# Substitutions in an antibody Fv against a DUF6504 protein

The binder covered two neighboring patches on a DUF6504 domain-containing protein from Chloroflexota. Its heavy chain lay over a short helix and nearby strands, while its light chain lay mainly along an N-terminal loop and strand.

Target: MTRLLQPAERITVDLEDGAPVRFVWRGRDHRVLYLVNRWRADAEWWRVRQWREHYKLITDSGLLLVIYYDLSREAWYVQQVYD

Starting Fv: VH: EVQLVESGGGLVQPGGSLRLSCAASGYDFERYGLHWVRQAPGKGLEWVGYNVALIDFINYNEKFKGRFTISSDKSKNTAYLQMNSLRAEDTAVYYCSRSSRGSHFKYWGQGTLVTVSS VL: DIQMTQSPSSLSASVGDRVTITCRASQAIDNYLAWYQQKPGKAPKLLIYSASWLQTGVPSRFSGSGSGTDFTLTISSLQPEDFATYYCQETYSTSTTFGQGTKVEIK

Co-folded model of the target and the binder:
Amino acid sequence: MTRLLQPAERITVDLEDGAPVRFVWRGRDHRVLYLVNRWRADAEWWRVRQWREHYKLITDSGLLLVIYYDLSREAWYVQQVYD
Amino acid sequence: EVQLVESGGGLVQPGGSLRLSCAASGYDFERYGLHWVRQAPGKGLEWVGYNVALIDFINYNEKFKGRFTISSDKSKNTAYLQMNSLRAEDTAVYYCSRSSRGSHFKYWGQGTLVTVSS
Amino acid sequence: DIQMTQSPSSLSASVGDRVTITCRASQAIDNYLAWYQQKPGKAPKLLIYSASWLQTGVPSRFSGSGSGTDFTLTISSLQPEDFATYYCQETYSTSTTFGQGTKVEIK
Repeated sequence: MTRLLQPAERITVDLEDGAPVRFVWRGRDHRVLYLVNRWRADAEWWRVRQWREHYKLITDSGLLLVIYYDLSREAWYVQQVYD
Repeated sequence: EVQLVESGGGLVQPGGSLRLSCAASGYDFERYGLHWVRQAPGKGLEWVGYNVALIDFINYNEKFKGRFTISSDKSKNTAYLQMNSLRAEDTAVYYCSRSSRGSHFKYWGQGTLVTVSS
Repeated sequence: DIQMTQSPSSLSASVGDRVTITCRASQAIDNYLAWYQQKPGKAPKLLIYSASWLQTGVPSRFSGSGSGTDFTLTISSLQPEDFATYYCQETYSTSTTFGQGTKVEIK
């Protein structure tokens, strides 16, 4: 089961070698254990170019979730949470 | 290693134009924001704008919109700052910087000096 | 636009002193704040991002704290190489803004 966050919640992400290794979400620190999947999407490119780089992650806190980087905003967001 | 090198600075008369270049290397140029920041002599840092080449996105500090134009050439890994209708207050060192997946700036060029004077 | 106000504008200190510089945002910016050090004739150097995360290679005597509107850069024991100008930057908005700077000088 997944919960799609609307709106997506902005987060702070730390990187190593271009890959997310930890992030702060809702005031809590989460360390990435595994990158499950990664993909890129360009939502509504015909109106406003919104390139997003998505990461499906497993964390030390027991989360399975999708975060993304928005290239134009230069910001990171939580999009989905699985439970 | 990430390197950024500005060029094109110099002396220009008021009302003139100048194009600055920022040559980038050591990273995937098109996937990062390339920012311009200026600093007038003895003054603080002032953000000018940025470009994300992959998606042809540009955002400006409203102060400069209309006079300054940001562009890039992906084939040359180079960003440009076209400055028109220059005034004495545009005298500054102009830096380019690459964002670090967030709007903070880890990588900076050495800067190029623009002097606007009669 | 978000305005960033630093305090003090300048200060004099001795080697070994604890130095505190503050930065206030005109609106809440969560933890989206960076700190930079700049020496004369050089480009700025990133010290801290996300309010409190120390950039790789920056000495541990530098620390950042705060969230919302009020932020602090602390140098726990000032070293000779730390005499410089320091800038905060809000990284919250797409049209990012710097503070006006704080000059740290030798007493």

Every statement about binding rests on a computed assessment of the interface, and the structures too were predicted rather than measured. Binder residues carry H: (heavy) or L: (light) and are numbered sequentially along each chain; target residues have no prefix. Each mutant was made from, and compared with, the best design so far.

## Valine in place of H:Ile55, threonine in place of H:Ser99

H:Ile55 in CDR-H2 rested against Arg49, Trp51, Leu71 and Ser72, and H:Ser99 in CDR-H3 hydrogen-bonded to Glu74. The pair was predicted to be neutral and was not kept. Valine reached only Arg49 and Trp51, while threonine preserved the bond and added packing on Glu74, perhaps compensating.

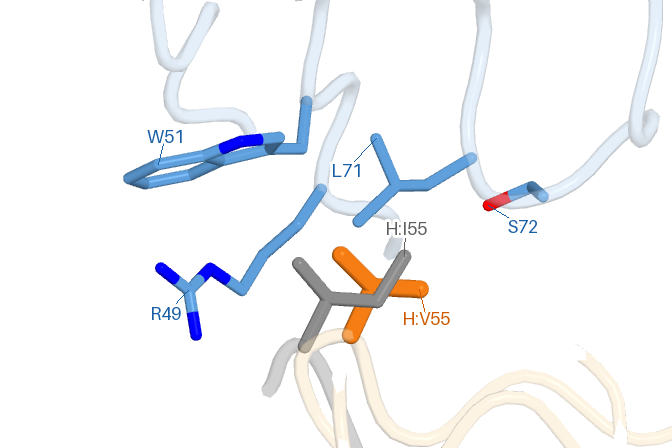
Valine in place of H:Ile55 near Arg49, Trp51, Leu71 and Ser72, with the old side chain gray, the new one orange and target residues blue. Each close-up shows one of several predicted models, with close polar atoms joined by dashes; the text follows the consensus of the predictions, so the two can differ.

## Valine in place of H:Tyr50, alanine in place of L:Tyr49

H:Tyr50 in CDR-H2 hydrogen-bonded to the Ser72 backbone and lay against Glu74; the framework residue L:Tyr49 bonded to Asp14. Predicted affinity fell. The Fv adopted a different pose, with valine against Tyr34 and alanine lacking a steady partner, plausibly because both anchoring hydroxyls were gone.

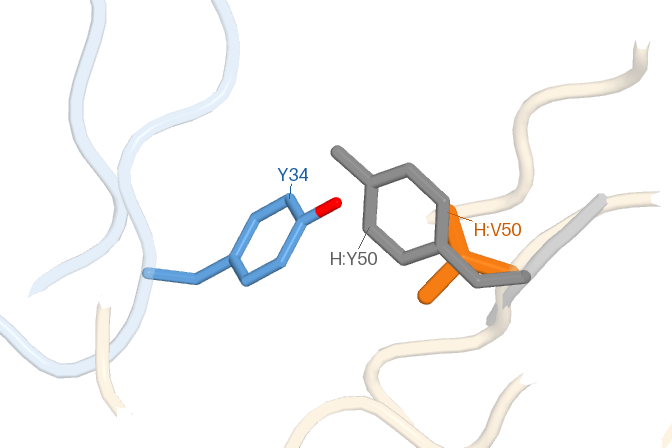
Valine in place of H:Tyr50 near Tyr34, with the old binder laid onto the new pose.

## Threonine in place of H:Leu54, phenylalanine in place of H:Arg101, leucine in place of L:Ser50

H:Leu54 touched Trp51, and L:Ser50 in CDR-L2 touched Thr12. H:Arg101 in CDR-H3 lay against Leu15, Tyr69 and Trp76, with a salt bridge to Glu53 and a backbone hydrogen bond to Trp76. The modelled interaction became much weaker. No reliable pose emerged; losing the arginine's charge may have contributed.

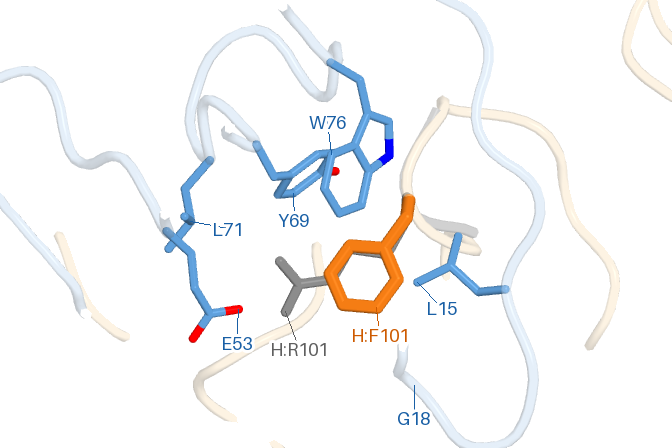
Phenylalanine in place of H:Arg101, with Leu15, Glu53, Tyr69 and Trp76.

## Aspartate in place of H:Ile55, tyrosine in place of L:Thr94

H:Ile55 sat on the patch around Trp51 and Leu71, and L:Thr94 in CDR-L3 met Arg73. This mutant was predicted to be strongly deleterious. It could not be placed confidently, possibly because a carboxylate is costly to bury against nonpolar side chains.

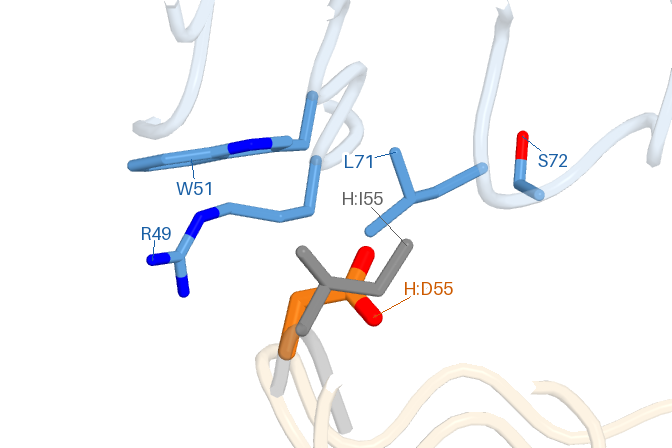
Aspartate in place of H:Ile55 near Trp51 and Leu71, overlaid on the earlier pose.

## Tyrosine in place of H:Ser99, valine in place of L:Thr91

H:Ser99 bonded to Glu74, and the L:Thr91 backbone to Arg10. Predicted affinity fell sharply, and the pose became uncertain. Valine can offer the same backbone bond, so crowding by tyrosine seemed the likelier cause.

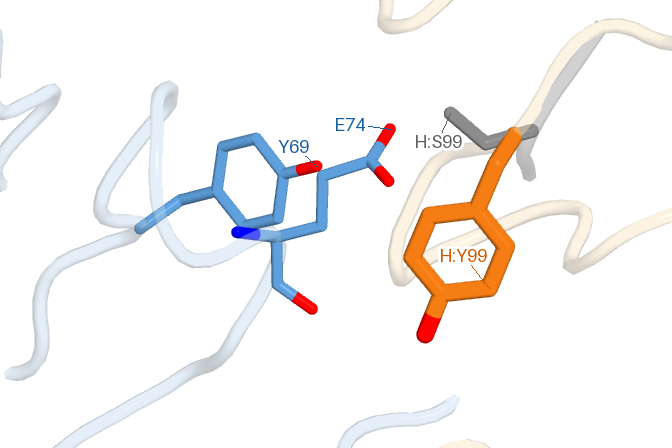
Tyrosine in place of H:Ser99 near Tyr69 and Glu74, overlaid on the earlier pose.

## Tyrosine in place of H:Gly102, serine in place of L:Tyr32

H:Gly102 grazed Tyr69 and Glu74, while L:Tyr32 in CDR-L1 leaned on Arg10. The result was a far weaker modelled interaction with no dependable pose. The pair may have crowded CDR-H3 while removing useful aromatic packing.

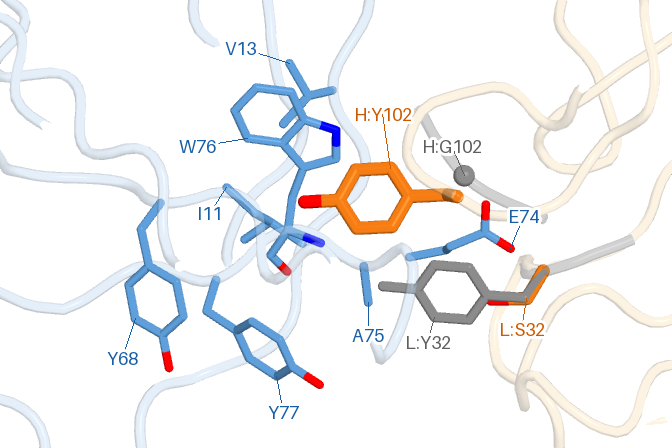
Tyrosine in place of H:Gly102 and serine in place of L:Tyr32, overlaid on the earlier pose with Ile11, Glu74 and Trp76.

## Lysine in place of H:Leu54, phenylalanine in place of L:Tyr32

The original residues contacted Trp51 and Arg10, respectively. Predicted affinity was essentially unchanged, and the mutant was set aside. Lysine still met Trp51, presumably through its methylenes, and phenylalanine covered Arg10 and Ile11, suggesting that the tyrosine hydroxyl was dispensable.

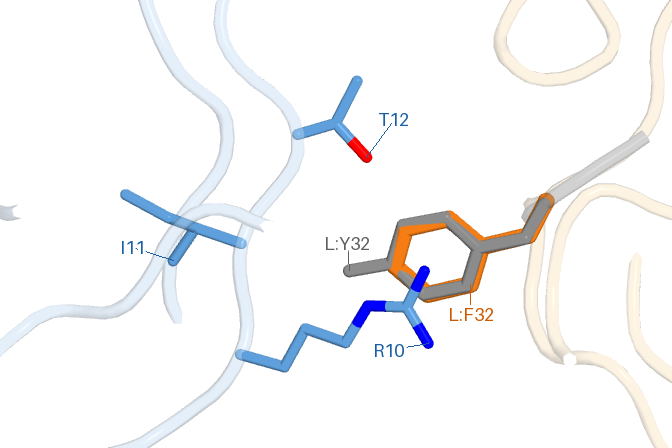
Phenylalanine in place of L:Tyr32 beside Arg10, Ile11 and Thr12.

## Leucine in place of H:Arg31, arginine in place of H:Ser103

H:Arg31 in CDR-H1 formed a salt bridge with Glu53 but lay near the like charges of Arg38 and Arg40. H:Ser103 scarcely reached Arg73 and Glu74. Predicted affinity rose, and both substitutions were carried forward.

Leucine only brushed Arg40 and Leu71, whereas the new arginine formed a salt bridge with Glu74 and bonded to the Arg73 backbone. Relief of repulsion, the added polar contacts or both could explain the gain.

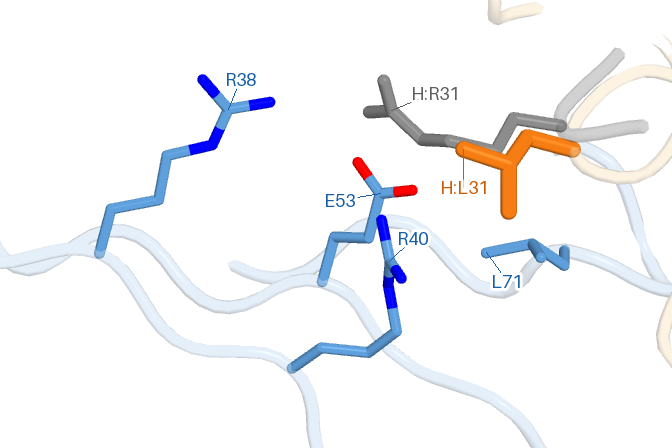
Leucine in place of H:Arg31, with Arg38, Arg40, Glu53 and Leu71.

## Serine in place of H:Leu31, histidine in place of H:Tyr50, asparagine in place of H:Arg103

H:Leu31 made little contact, while H:Tyr50 and H:Arg103 held Glu74 and the helix backbone. The modelled interaction weakened. Serine bonded to Arg40, but histidine hardly reached the target and asparagine merely rested on Glu74. The lost backbone bonds and salt bridge probably outweighed the new bond.

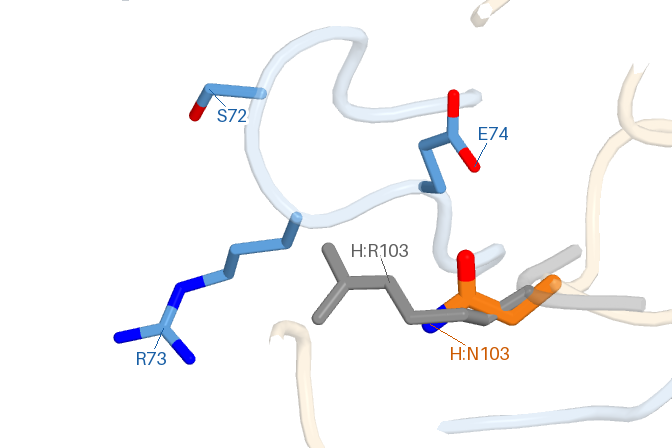
Asparagine in place of H:Arg103 beside Ser72, Arg73 and Glu74.

## Alanine in place of H:Val52, glycine in place of H:Phe57

These CDR-H2 residues covered Leu71 and Ser72, respectively. Shortening them was predicted to be highly deleterious. No trustworthy pose remained, consistent with a need for packing against the helix.

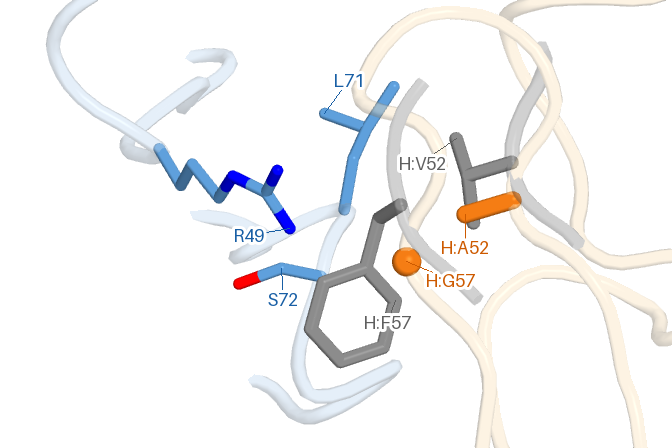
Alanine in place of H:Val52 and glycine in place of H:Phe57, with Arg49, Leu71 and Ser72.

## Phenylalanine in place of H:Arg103, alanine in place of L:Tyr92

H:Arg103 engaged Arg73 and Glu74, and the L:Tyr92 backbone bonded to Arg10. Predicted affinity dropped steeply, leaving the pose unresolved. A rigid, uncharged ring may have fitted poorly beside Glu74.

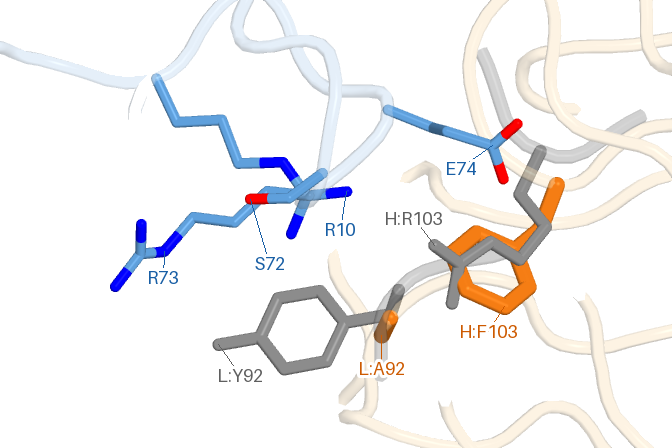
Phenylalanine in place of H:Arg103 and alanine in place of L:Tyr92, overlaid on the earlier pose with Arg10, Arg73 and Glu74.

## Tyrosine in place of H:Leu31, lysine in place of H:Val52, methionine in place of H:Phe57

H:Leu31 skimmed Arg40 and Leu71, H:Val52 met Leu71, and H:Phe57 met Ser72. The modelled interaction weakened greatly. Tyrosine bonded to Arg40 and the other two kept their partners, but hydrogen bonds from H:Gly33 to Glu74 and H:Arg103 to Arg73 disappeared. Added bulk or a buried lysine charge may have disturbed the fit.

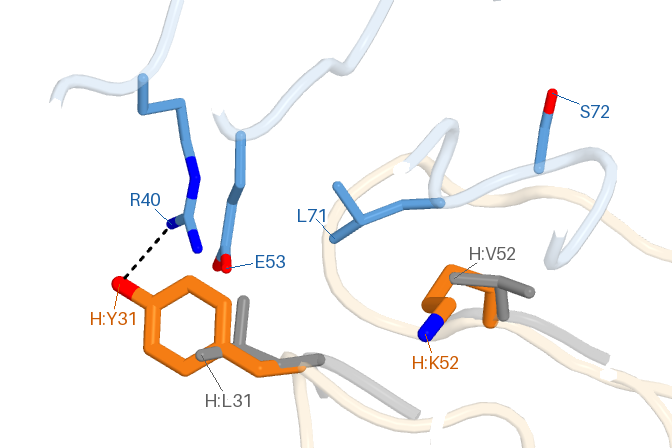
Tyrosine in place of H:Leu31 and lysine in place of H:Val52, with Arg40, Glu53 and Leu71.

## Glycine in place of H:Ser99, threonine in place of H:Gly102

H:Ser99 bonded to Glu74, which H:Gly102 lightly touched. A large fall in predicted affinity followed. The Fv shifted to a pose in which the new residues only grazed Tyr34 and Leu35, perhaps because the altered loop no longer accommodated Glu74.

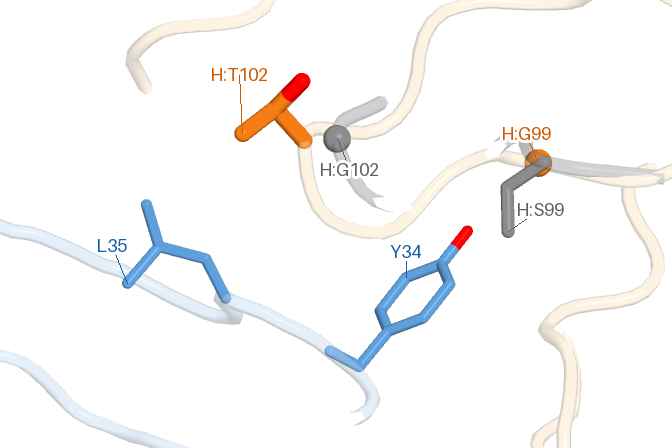
Glycine in place of H:Ser99 and threonine in place of H:Gly102 near Tyr34 and Leu35, with the old binder laid onto the new pose.

## Aspartate in place of H:Phe57, glutamine in place of H:Arg101, proline in place of H:Gly102

H:Phe57 covered Ser72; H:Arg101 contacted Leu15, Glu53, Tyr69 and Trp76; H:Gly102 skirted Tyr69 and Glu74. The combination was predicted to be severely deleterious. Without a credible pose, lost packing, altered charge and proline's backbone restriction all remained possible causes.

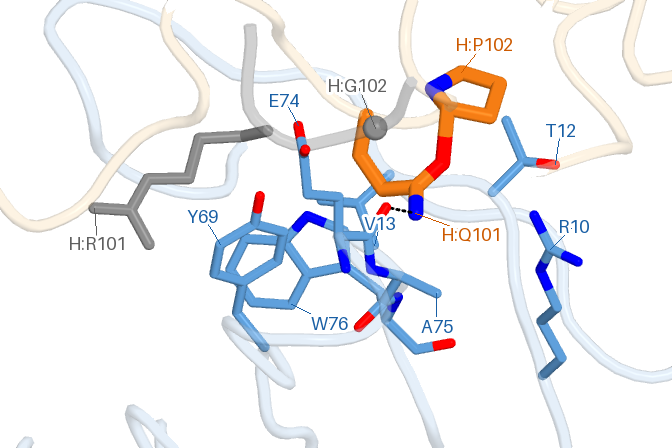
Glutamine in place of H:Arg101 and proline in place of H:Gly102, with Tyr69, Glu74 and Trp76.

## Tryptophan in place of H:Arg103, histidine in place of L:Tyr49

The existing residues engaged two carboxylates, Glu74 and Asp14, respectively. Predicted affinity fell markedly, and placement was unreliable. As with phenylalanine, an aromatic ring may have been a poor replacement for H:Arg103, although neither was tested alone.

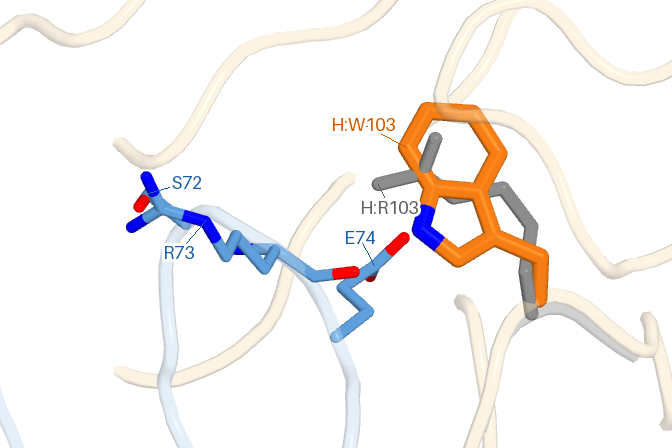
Tryptophan in place of H:Arg103 near Arg73 and Glu74, overlaid on the earlier pose.

## Lysine in place of H:Leu54, threonine in place of H:Ile55

Both residues touched Trp51, and H:Ile55 also reached Arg49 and Ser72. The modelled interaction got stronger, making this the best design so far.

Lysine lay across Trp51 and Leu71 despite the nearby charge of Arg49. Threonine kept contact with Arg49 and hydrogen-bonded to Ser72, while H:Arg103 lost its salt bridge. Because the same lysine had appeared in a neutral mutant, threonine's new bond seemed the likelier contributor.

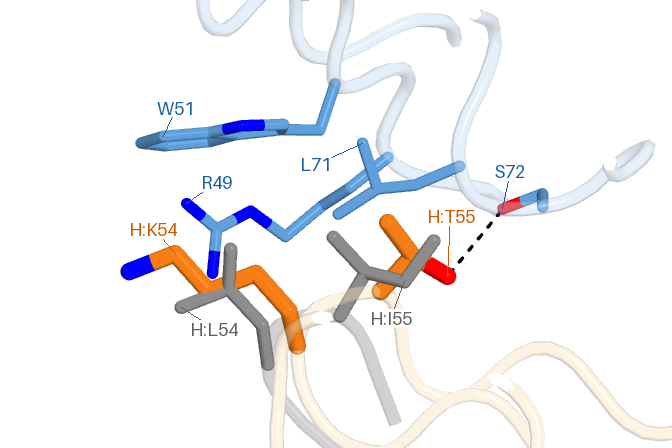
Lysine in place of H:Leu54 and threonine in place of H:Ile55, with Arg49, Trp51, Leu71 and Ser72.

## Tyrosine in place of H:Phe57, phenylalanine in place of L:Tyr32, glutamate in place of L:Thr94

H:Phe57 rested on Ser72, L:Tyr32 spanned Arg10 to Thr12 and bonded to the Ile11 backbone, and L:Thr94 now scarcely met Arg73. The substitutions were predicted to be beneficial, and all three were kept.

Tyrosine added a hydrogen bond to Arg73, and glutamate formed a salt bridge with it. Phenylalanine retained the packing without the Ile11 bond. Better pairing of Arg73 was the most plausible explanation.

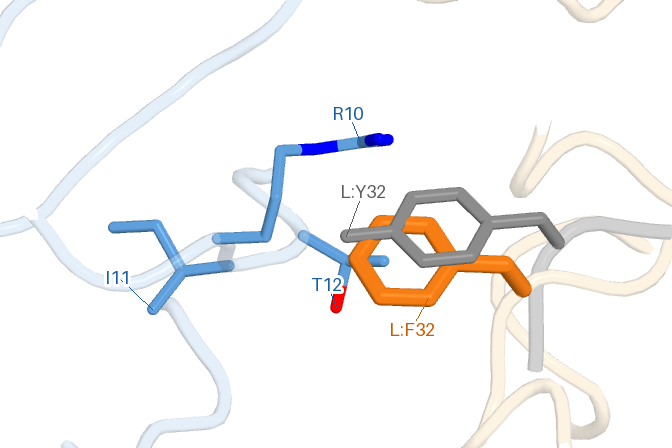
Phenylalanine in place of L:Tyr32 against Arg10, Ile11 and Thr12.

## Leucine in place of H:Arg101, tryptophan in place of L:Phe32

H:Arg101 lay against Leu15 and Tyr69 with a backbone bond to Trp76, and L:Phe32 covered Arg10 to Thr12. Predicted affinity fell steeply. Leucine preserved those arginine contacts, but tryptophan lost Thr12, and CDR-H2 lost a contact with Ser72 and a backbone bond to Arg49. These modest changes did not readily explain so large a fall.

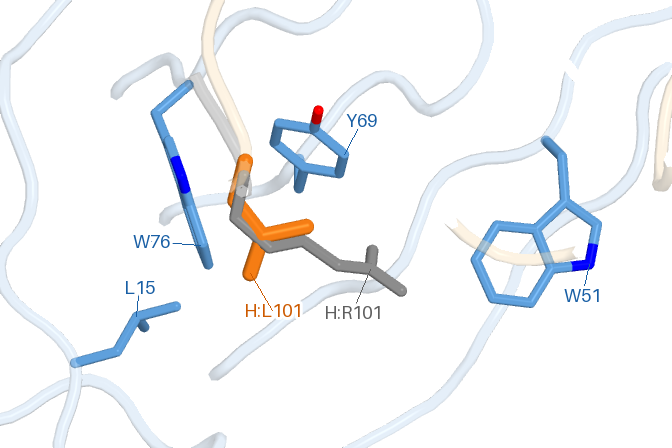
Leucine in place of H:Arg101, with Leu15, Trp51, Tyr69 and Trp76.

## The final design

The best design overall carried H:Leu31, H:Lys54, H:Thr55, H:Tyr57, H:Arg103, L:Phe32 and L:Glu94. Its modelled interaction was far stronger than that of the starting Fv, and its interface was predicted with confidence.

Final Fv: VH: EVQLVESGGGLVQPGGSLRLSCAASGYDFELYGLHWVRQAPGKGLEWVGYNVAKTDYINYNEKFKGRFTISSDKSKNTAYLQMNSLRAEDTAVYYCSRSSRGRHFKYWGQGTLVTVSS VL: DIQMTQSPSSLSASVGDRVTITCRASQAIDNFLAWYQQKPGKAPKLLIYSASWLQTGVPSRFSGSGSGTDFTLTISSLQPEDFATYYCQETYSESTTFGQGTKVEIK

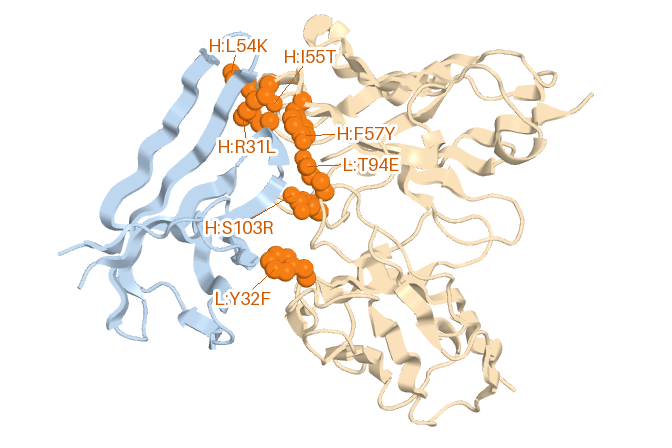
The final complex, with the target pale blue, the binder pale orange and side chains that differ from the start as orange spheres.

## What the predictions favored

The predictions favored a binder that surrounded Glu74 with hydrogen-bond donors: the H:Gly33 backbone, H:His35 and a small hydroxyl side chain at H:99. The adjacent helix suited compact nonpolar packing from H:Val52 on Leu71, hydroxyls from H:Tyr50 and H:Thr55 at Ser72, and polar partners for Arg73 in H:Tyr57, H:Arg103 and L:Glu94. Aliphatic carbon at H:31 and H:54 covered Trp51, and H:Arg101 lay over Leu15 and Tyr69.

On the light chain, the models favored phenylalanine or tyrosine at L:32 against Arg10, with L:Tyr49 bonded to Asp14. L:Trp53, which was never varied, spread across the strands.

Most substitutions were tested only in combination, so the cautions are inferences. The predictions argued against positive charge at H:31 or H:52, a carboxylate at H:55 or H:57, and aromatic bulk at H:99 or H:103. They also disfavored replacing H:Arg101 or H:Gly102 and trimming the side chains at H:50, H:52 and H:57 that covered the helix.